The target is a bacterial GyrI-like small molecule binding domain-containing protein.

Target sequence: MELCVQCLHLGSYGKEPATMAKMHAFIEDSGYELDFQEGRHHHEIYLSDPRRVAPDKLKTILRVPVK

Starting antibody Fv, numbered sequentially along each chain: VH: QVQLVQSGAEVKKPGSSVKVSCKASGGSFSVYDIGWVRQAPGQGLEWVGSVDPFFDETNYARKFQGRVTITADKSSNIAYMELTSLRFEDTAVYYCARLPGGPLQFVGGDPDGDRYVWGQGTTVTVSS VL: QSALTQPPSASGSPGQSVTISCTGTYNDVDYFGFVSWYQQHAGKVPKLMIFEATRPSSGVPDRFSGSKSGNTASLTVSGLQAEDEADYYCSSLDFDDFQVVFGGGTKLTVL

The predicted pose of the binder on its target:
């Protein structure tokens, strides 16, 4: 797997932009930049079933490629 | 290069409180979680708790829940750990650290990885 | 309620290889619990040697390598040298309750 930054997002999907903001600040502080190109995308890994878990208890991994 | 510099040694009586500071310099403060890890004489490493300065959120080890308060002051780049109702077994070196393997991390590739640093440690001695 | 289990001691002669294990529960090592390894000489601050299970920290000699399989992470020290005598700790984050866990430590003796 090529280099990415990921973060565990705890909570509803509608609150993901806040977690993305932290990820972007971390990327910039580390001297990297986003690397969205063919074959390199934003990924979400769902750890919770939204039919069984309350929105504020959902766990999602957000992963973005960097360079 | 980021550095974490901690406050000096403390000698405290049982039942009192101690507050240890951890100042970050040479890099961003708010994007990194700060963890507190202690080590009693001759013992292993034990996590006490962590603070996320970006969201101002804390997580405490279950053993310390109710006795520890961890805070972060973004304006000064200082994190604090306060432990109350001190006991003899709280005698330890207390470290602050930017620990790897947290919720926010690099994966894959070969990242430049010198961001995970430890403070020099603060000796807290609980003695009557 | 995670635990990381390490052998309390390990030993080897100069030039040999030694492997230290770190065995966790289902959630700590295998899926999102990236394991870190620390070296601590007596009286010193712990030094990060390996992070994300396999990645050497800056300045760490190539003879230190990390691996993982199932619920077990391993630190291998090859070409053992006298200065490798130290305590070694594994650590991981439990994503279910956000508890950071350290193993009990392994005292490595160089014979």
């Amino acid at each position: 797997m090529e280099l990415c930054v990921q973060c565990l997002h705890l909570g509803s999907y509608g609150k993901e932009p806040a977690t993305m903001a932290k990820m972007h600040a971390f990327i910039e502080d580390s001297g990297y930049e986003l690397d969205f190109q063919e074959g390199r995308h934003h990924h979400e890994i769902y750890l919770s079933d939204p039919r069984r878990v309350a929105p504020d208890k959902l766990k999602t991994i957000l992963r973005v490629p960097v360079k | 290069q980021v550095q974490l510099v901690q406050s000096g040694a403390e000698v405290k009586k049982p039942g009192s409180s101690v507050k240890v500071s951890c100042k970050a310099s040479g890099g961003s403060f708010s994007v990194y979680d700060i963890g507190w890890v202690r080590q009693a004489p001759g013992q292993g490493l034990e996590w006490v708790g962590s603070v996320d300065p970006f969201f101002d959120e804390t997580n405490y080890a279950r053993k310390f829940q109710g006795r520890v308060t961890i805070t972060a002051d973004k304006s000064s780049n200082i994190a604090y750990m306060e432990l109350t109702s001190l006991r003899f077994e709280d005698t330890a070196v207390y470290y602050c650290a930017r620990l790897p393997g947290g919720p926010l991390q690099f994966v894959g590739g070969d990242p430049d990885g010198d961001r995970y640093v430890w403070g020099q440690g603060t000796t807290v001695t609980v003695s009557s | 309620q995670s635990a990381l289990t390490q052998p309390p001691s390990a030993s080897g002669s100069p030039g040999q290889s030694v492997t230290i294990s770190c065995t966790g529960t289902y959630n700590d090592v295998d899926y999102f619990g990236f394991v870190s390894w620390y070296q601590q000489h007596a009286g010193k601050v712990p030094k990060l040697m390996i992070f994300e299970a396999t990645r050497p920290s800056s300045g760490v000699p190539d003879r230190f390598s990390g691996s993982k399989s199932g619920n077990t992470a391993s630190l291998t020290v090859s070409g053992l040298q006298a200065e490798d005598e130290a305590d070694y700790y594994c650590s991981s984050l439990d994503f279910d309750d956000f508890q950071v866990v350290f193993g009990g430590g392994t005292k490595l003796t160089v014979l």

The structures and binding effects here are model predictions, so experiments might tell a different story.

## Mutant 1: heavy-chain 54 and 106

When the starting design takes heavy-chain swaps of F to Y at position 54 and F to Q at position 106, predicted binding improves. In CDR-H3, F106 lay against target L3, V5, F26, S30 and Y32. Q106 touches only L3 and Y32 but hydrogen-bonds to the latter, so a polar group may suit this spot. In CDR-H2, Y54 keeps target K22 and gives up A21. Either swap could be responsible, and both go into the current lead.

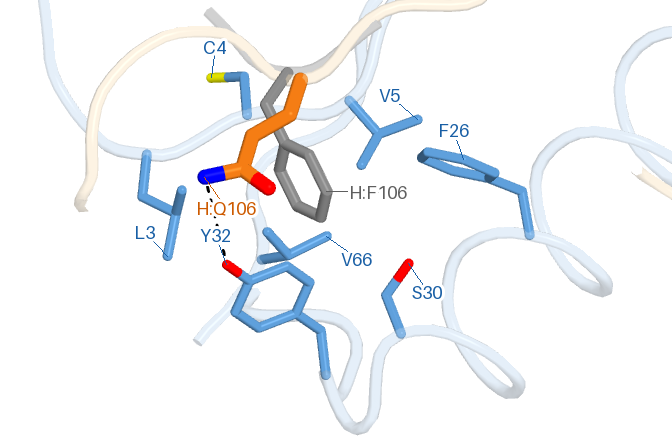
Heavy-chain F to Q at position 106 near target L3, F26 and Y32, with the old side chain gray, the new one orange and target residues blue. The close-ups each come from a single predicted structure, whose polar contacts are dashed; the text counts only contacts that most of the models share.

## Mutant 2: light-chain 31 and 95

What light-chain Y to F at position 31 and F to L at position 95 do, basically, is reduce predicted binding. Y31 in CDR-L1 touched target M1 and R63, while F31, lacking the hydroxyl, finds no stable partner. The smaller L95 in CDR-L3 keeps target L8 but no longer reaches K59. Both losses plausibly contribute, and the current lead stands.

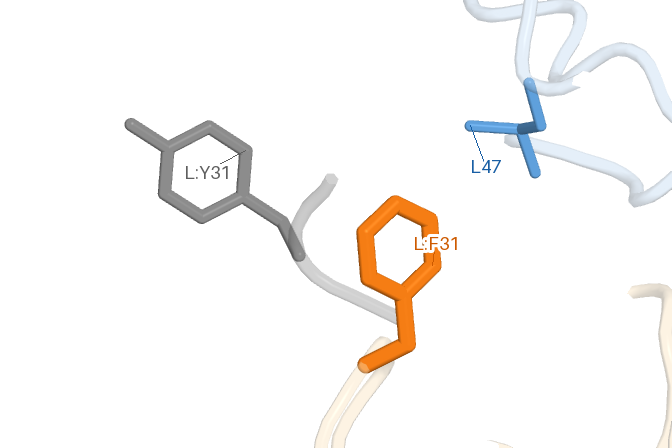
Light-chain Y to F at position 31 near target L47, with the old binder overlaid on the new pose.

## Mutant 3: heavy-chain 31, light-chain 32

Following heavy-chain V to A at position 31 and light-chain F to Q at position 32, the antibody is expected to bind less tightly. The F32 ring covered target Q6, C7, L8 and I61. Q32 keeps only I61 and hydrogen-bonds to R63, perhaps a poor trade for that packing. In CDR-H1, A31 touches target F26 instead of A25 and D29, and the antibody shifts position.

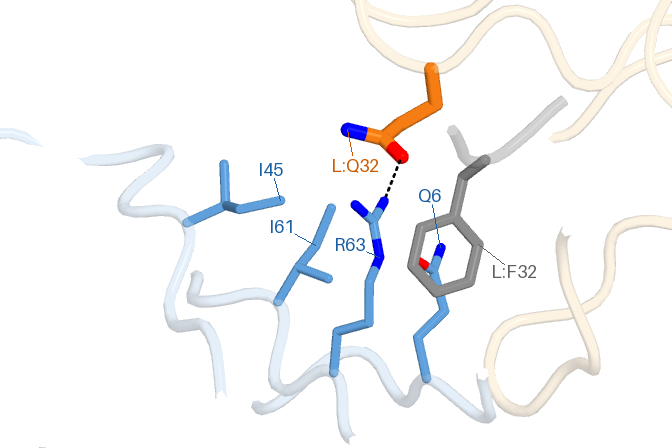
Light-chain F to Q at position 32 near target Q6, I61 and R63, with the old binder overlaid.

## Mutant 4: heavy-chain 55 and 106

Swapping heavy-chain F to L at position 55 and Q to F at position 106 yields a binder predicted to grip less firmly than the current lead. L55 meets target A18 and K22, as F55 did. F106 regains its broad hydrophobic contact but cannot hydrogen-bond to target Y32. This fits a preference for glutamine, though the smaller residue at 55 could also be responsible.

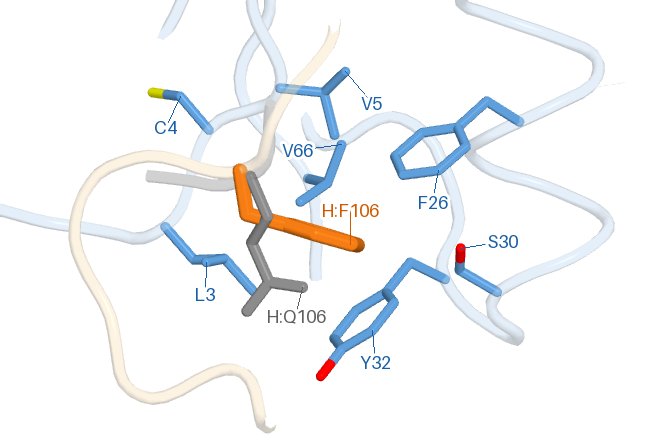
Heavy-chain Q to F at position 106 among target L3, V5, F26 and Y32.

## Mutant 5: heavy-chain 32 and 103

When heavy-chain Y to F at position 32 and P to I at position 103 enter the current lead, modelled binding declines. Heavy-chain F32 still rests on target F26 but loses the tyrosine's packing and hydrogen bond with D29. I103 keeps the backbone bond to target L8 and adds packing there. The missing hydroxyl may matter, as may proline's rigidity.

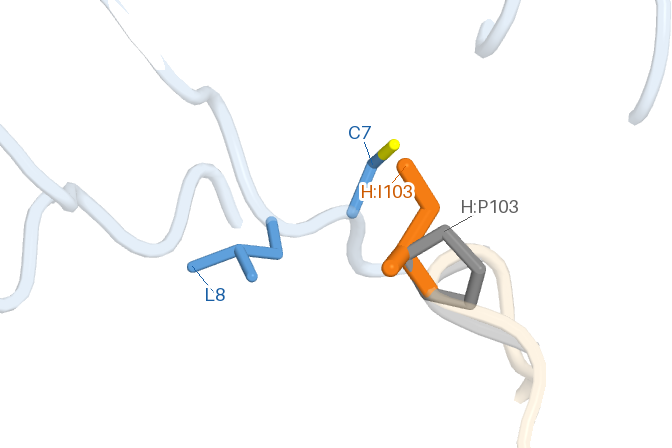
Heavy-chain P to I at position 103 beside target C7 and L8.

## Mutant 6: heavy-chain 55, light-chain 30

Heavy-chain F to W at position 55 and light-chain D to G at position 30 cut predicted binding sharply. W55 retains target A18 and K22 and adds a hydrogen bond to the A18 backbone. G30 loses the aspartate's salt bridge and backbone hydrogen bond with target R63. That seems the likelier cost, although tryptophan's bulk cannot be ruled out.

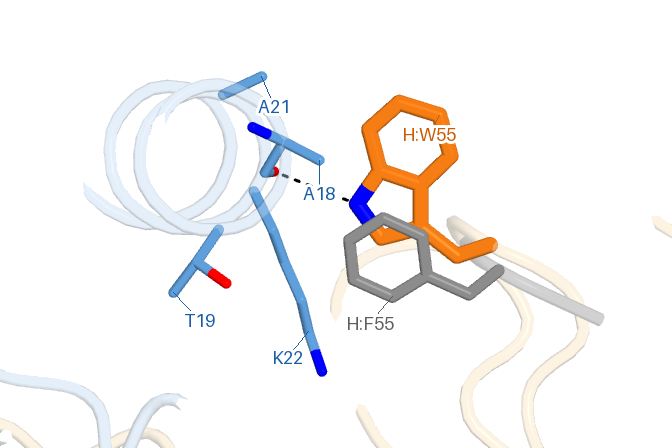
Heavy-chain F to W at position 55 near target A18 and K22.

## Mutant 7: heavy-chain 28 and 52

Following heavy-chain S to H at position 28 and D to T at position 52, the antibody is predicted to bind far less tightly. H28 touches target G31 and Y32, where serine met D29. Neutral T52 cannot keep the salt bridge to target K22, and heavy-chain D33 loses its own as the pose moves. That lysine probably needs an acidic partner.

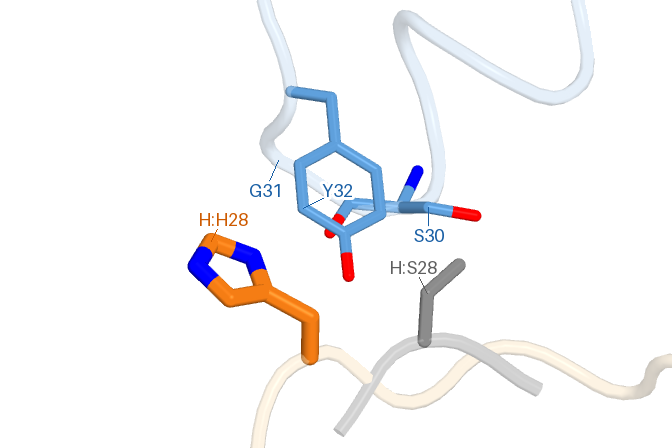
Heavy-chain S to H at position 28 near target G31 and Y32, with the old binder overlaid.

## Mutant 8: heavy-chain 31 and 109

Heavy-chain V to A at position 31 with G to Y at position 109 yields a much weaker predicted grip. G109 only grazed target L3, and Y109 finds no lasting contact. As in mutant 3, A31 trades target A25 and D29 for F26 and the antibody repositions. Alanine may be too small, or CDR-H3 may need glycine's flexibility.

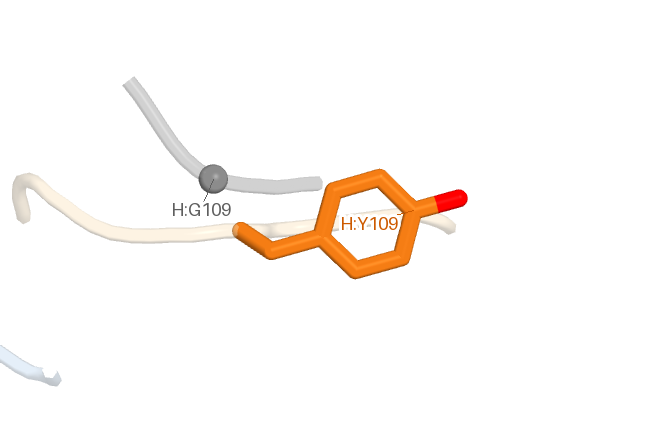
Heavy-chain G to Y at position 109, with the old binder overlaid and no target residue close enough to draw.

## Mutant 9: light-chain 31 and 98

When light-chain Y to F at position 31 is paired with F to L at position 98, computed binding declines. This time F31 touches target L47, but it again gives up M1 and R63. L98 packs against target L10, as phenylalanine did. The repeat suggests that the tyrosine hydroxyl helps in this pose, though neither mutant tests it alone.

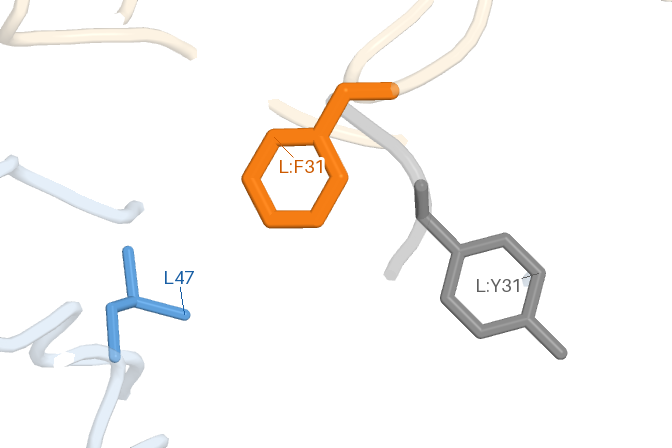
Light-chain Y to F at position 31 beside target L47, with the old binder overlaid.

## Mutant 10: heavy-chain 103, light-chain 32

What heavy-chain P to V at position 103 and light-chain F to E at position 32 do is greatly reduce predicted binding. Like isoleucine, V103 keeps the backbone bond to target L8 and adds packing. E32 abandons target Q6, C7, L8 and I61 and merely brushes M1. A charged group probably fits that largely nonpolar patch badly.

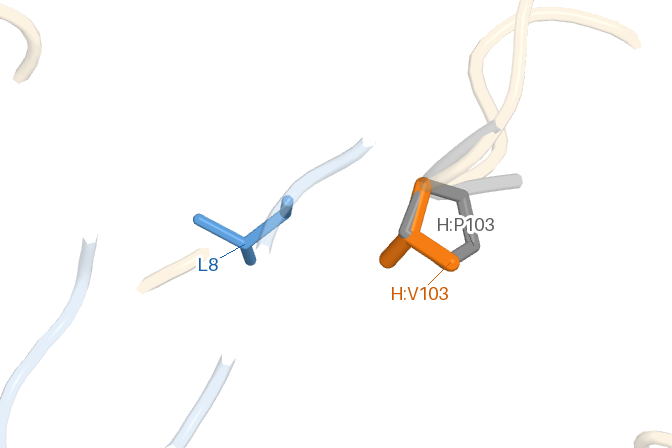
Heavy-chain P to V at position 103 beside target L8.

## Mutant 11: heavy-chain 32, light-chain 31

Following heavy-chain Y to M at position 32 and light-chain Y to T at position 31, the antibody is expected to bind less tightly. M32 keeps target F26 but lets go of D29, and the short T31 no longer holds target M1 or R63. In this pose, both sites seem to benefit from tyrosine's reach and polar tip. The current lead is still mutant 1.

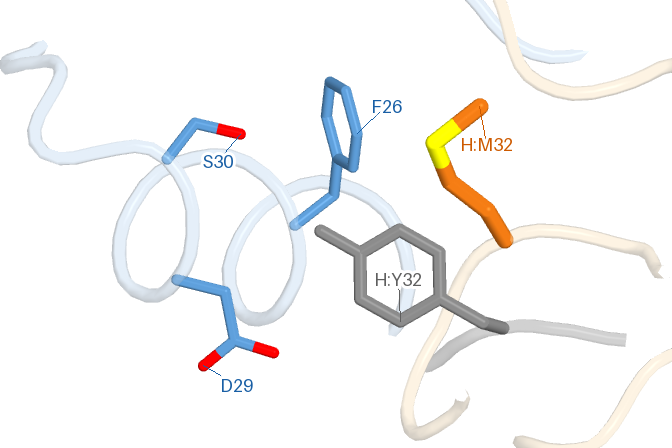
Heavy-chain Y to M at position 32 near target F26 and D29.

## Mutant 12: heavy-chain 104 and 105

Swapping heavy-chain L to R at position 104 and Q to L at position 105 yields a binder predicted to grip more firmly, and it becomes the current lead. L104 sat against target C7, K22, M23 and F26, while Q105 made a backbone bond to Q6. Now the pose shifts: R104 bonds to the target L8 backbone and touches L8 and L10, L105 packs against V5 and F26, and heavy-chain Q106 takes over the bond to Q6.

CDR-H3 appears to slide one residue along the target strand, keeping a leucine facing F26, so the swaps may work as a pair. Heavy-chain Y32 loses its hydrogen bond to target D29, which is evidently dispensable here.

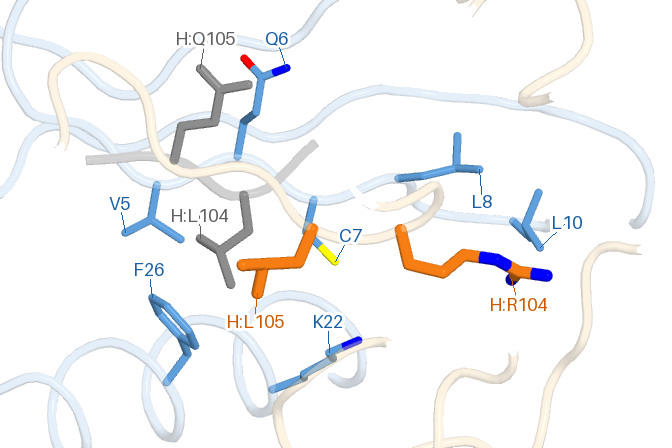
Heavy-chain L to R at position 104 and Q to L at position 105 near target V5, L8, L10 and F26, with the old binder overlaid.

## Mutant 13: heavy-chain 32 and 106

When heavy-chain Y to V at position 32 and Q to A at position 106 enter the new lead, predicted binding drops steeply. V32 no longer reaches target F26. A106 preserves the backbone bond to target Q6 but loses glutamine's additional hydrogen bond and packing there. Both side chains are probably too short.

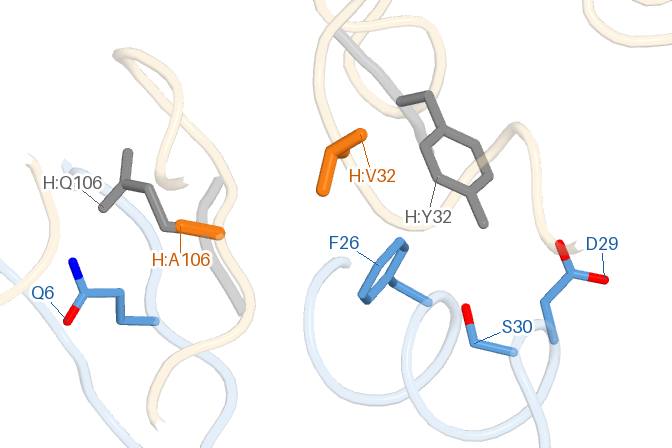
Heavy-chain Y to V at position 32 and Q to A at position 106, with target Q6 and F26.

## Mutant 14: heavy-chain 115, light-chain 96

Heavy-chain R to K at position 115 and light-chain D to E at position 96 weaken modelled binding greatly, although both conserve charge. In CDR-H3, R115 lay on target F26 and hydrogen-bonded to S30 and Y32, whereas K115 only skims Y32. E96 gains a backbone hydrogen bond with target K59, which D96 hardly met. Arginine's flat, branched tip seems hard to replace.

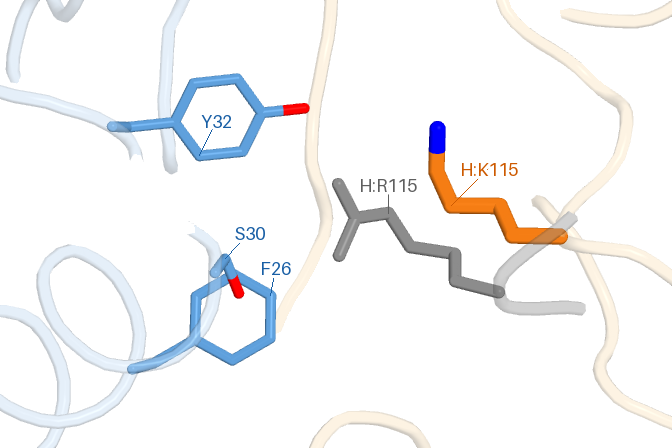
Heavy-chain R to K at position 115 near target F26, S30 and Y32.

## Mutant 15: heavy-chain 111, light-chain 32

Following heavy-chain P to V at position 111 and light-chain F to Y at position 32, the antibody is predicted to bind much less tightly. V111 loses proline's contact with target L3. Light-chain Y32 touches target L47 instead of I45 and I61. Those isoleucines may not welcome a hydroxyl, and removing proline may loosen CDR-H3.

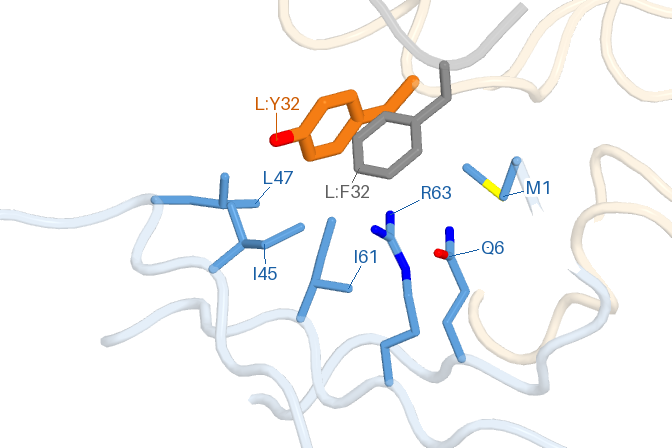
Light-chain F to Y at position 32 near target I45, L47 and I61.

## Mutant 16: heavy-chain 106 and 112

Heavy-chain Q to E at position 106 with D to W at position 112 yields a far weaker expected grip. E106 keeps glutamine's contacts with target Q6. D112 barely met target Y32, and W112 has no stable partner, so the swapped residues' contacts don't explain the drop. Nearby, heavy-chain D110 loses target Y32 and P111 loses L3, hinting at a disturbed loop.

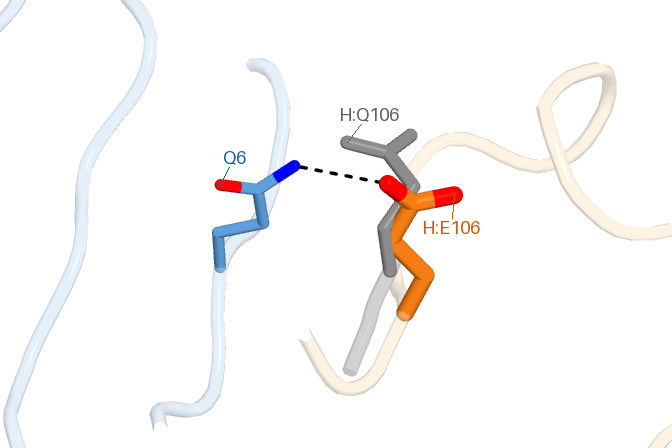
Heavy-chain Q to E at position 106 beside target Q6.

## Mutant 17: heavy-chain 31 and 108

When heavy-chain V to T at position 31 and G to R at position 108 join the current lead, predicted binding improves, and both swaps stay. T31, similar in shape to valine, holds on to target A25 and F26. R108 keeps glycine's backbone bond to target C4 and adds packing against Q6 and R63. That extra surface may outweigh repulsion from the like-charged R63, though threonine could share the credit.

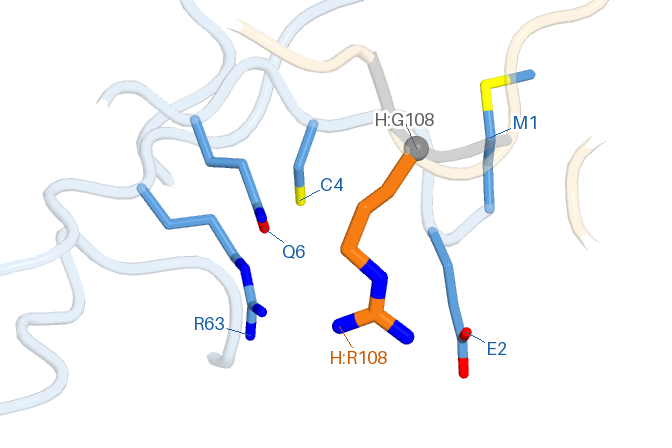
Heavy-chain G to R at position 108 near target C4, Q6 and R63.

## What this target wants

Mutant 17 is the best design overall, predicted to bind far better than the start and with a confidently modelled interface. It combines the swaps from mutants 1, 12 and 17, all in the heavy chain.

Final sequence: VH: QVQLVQSGAEVKKPGSSVKVSCKASGGSFSTYDIGWVRQAPGQGLEWVGSVDPYFDETNYARKFQGRVTITADKSSNIAYMELTSLRFEDTAVYYCARLPGGPRLQVRGDPDGDRYVWGQGTTVTVSS VL: QSALTQPPSASGSPGQSVTISCTGTYNDVDYFGFVSWYQQHAGKVPKLMIFEATRPSSGVPDRFSGSKSGNTASLTVSGLQAEDEADYYCSSLDFDDFQVVFGGGTKLTVL

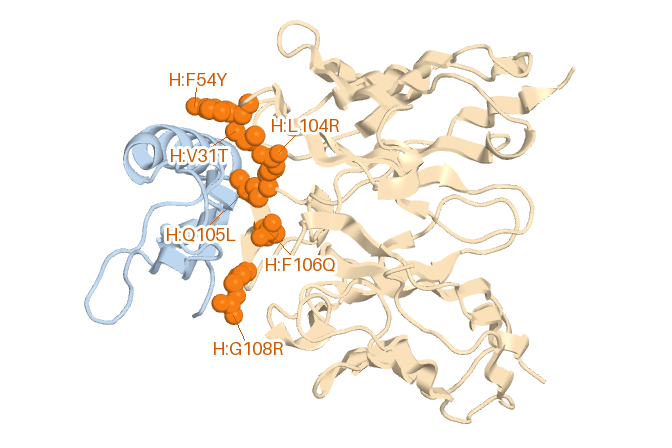
The final complex, with the target pale blue, the binder pale orange and side chains that differ from the start as orange spheres.

The predictions favor a CDR-H3 that pairs with the target strand, with heavy-chain R104, Q106 and R108 bonding to the backbone of L8, Q6 and C4. Their long side chains add packing, while L105 and V107 between them supply nonpolar contact with target F26. Further along, heavy-chain P111 meets target L3, and D110 and R115 offer hydrogen bonds around target Y32.

Along the target helix, the models favor a β-branched residue at heavy-chain 31 and tyrosine at 32 near F26, plus acidic D52 and aromatic Y54 and F55 around K22. In the light chain, they favor phenylalanines at 32, 95 and 98 over the patch formed by target L8, I45, L47 and I61.

Because swaps came in pairs, individual preferences remain inferences. Still, the predictions argue against polar groups at light-chain 32, removing light-chain D30 or Y31, and stripping target K22 of its acidic partner. They also disfavor replacing the CDR-H3 prolines or R115, shortening heavy-chain 31, 32 or 106, and placing bulky rings at heavy-chain 109 or 112.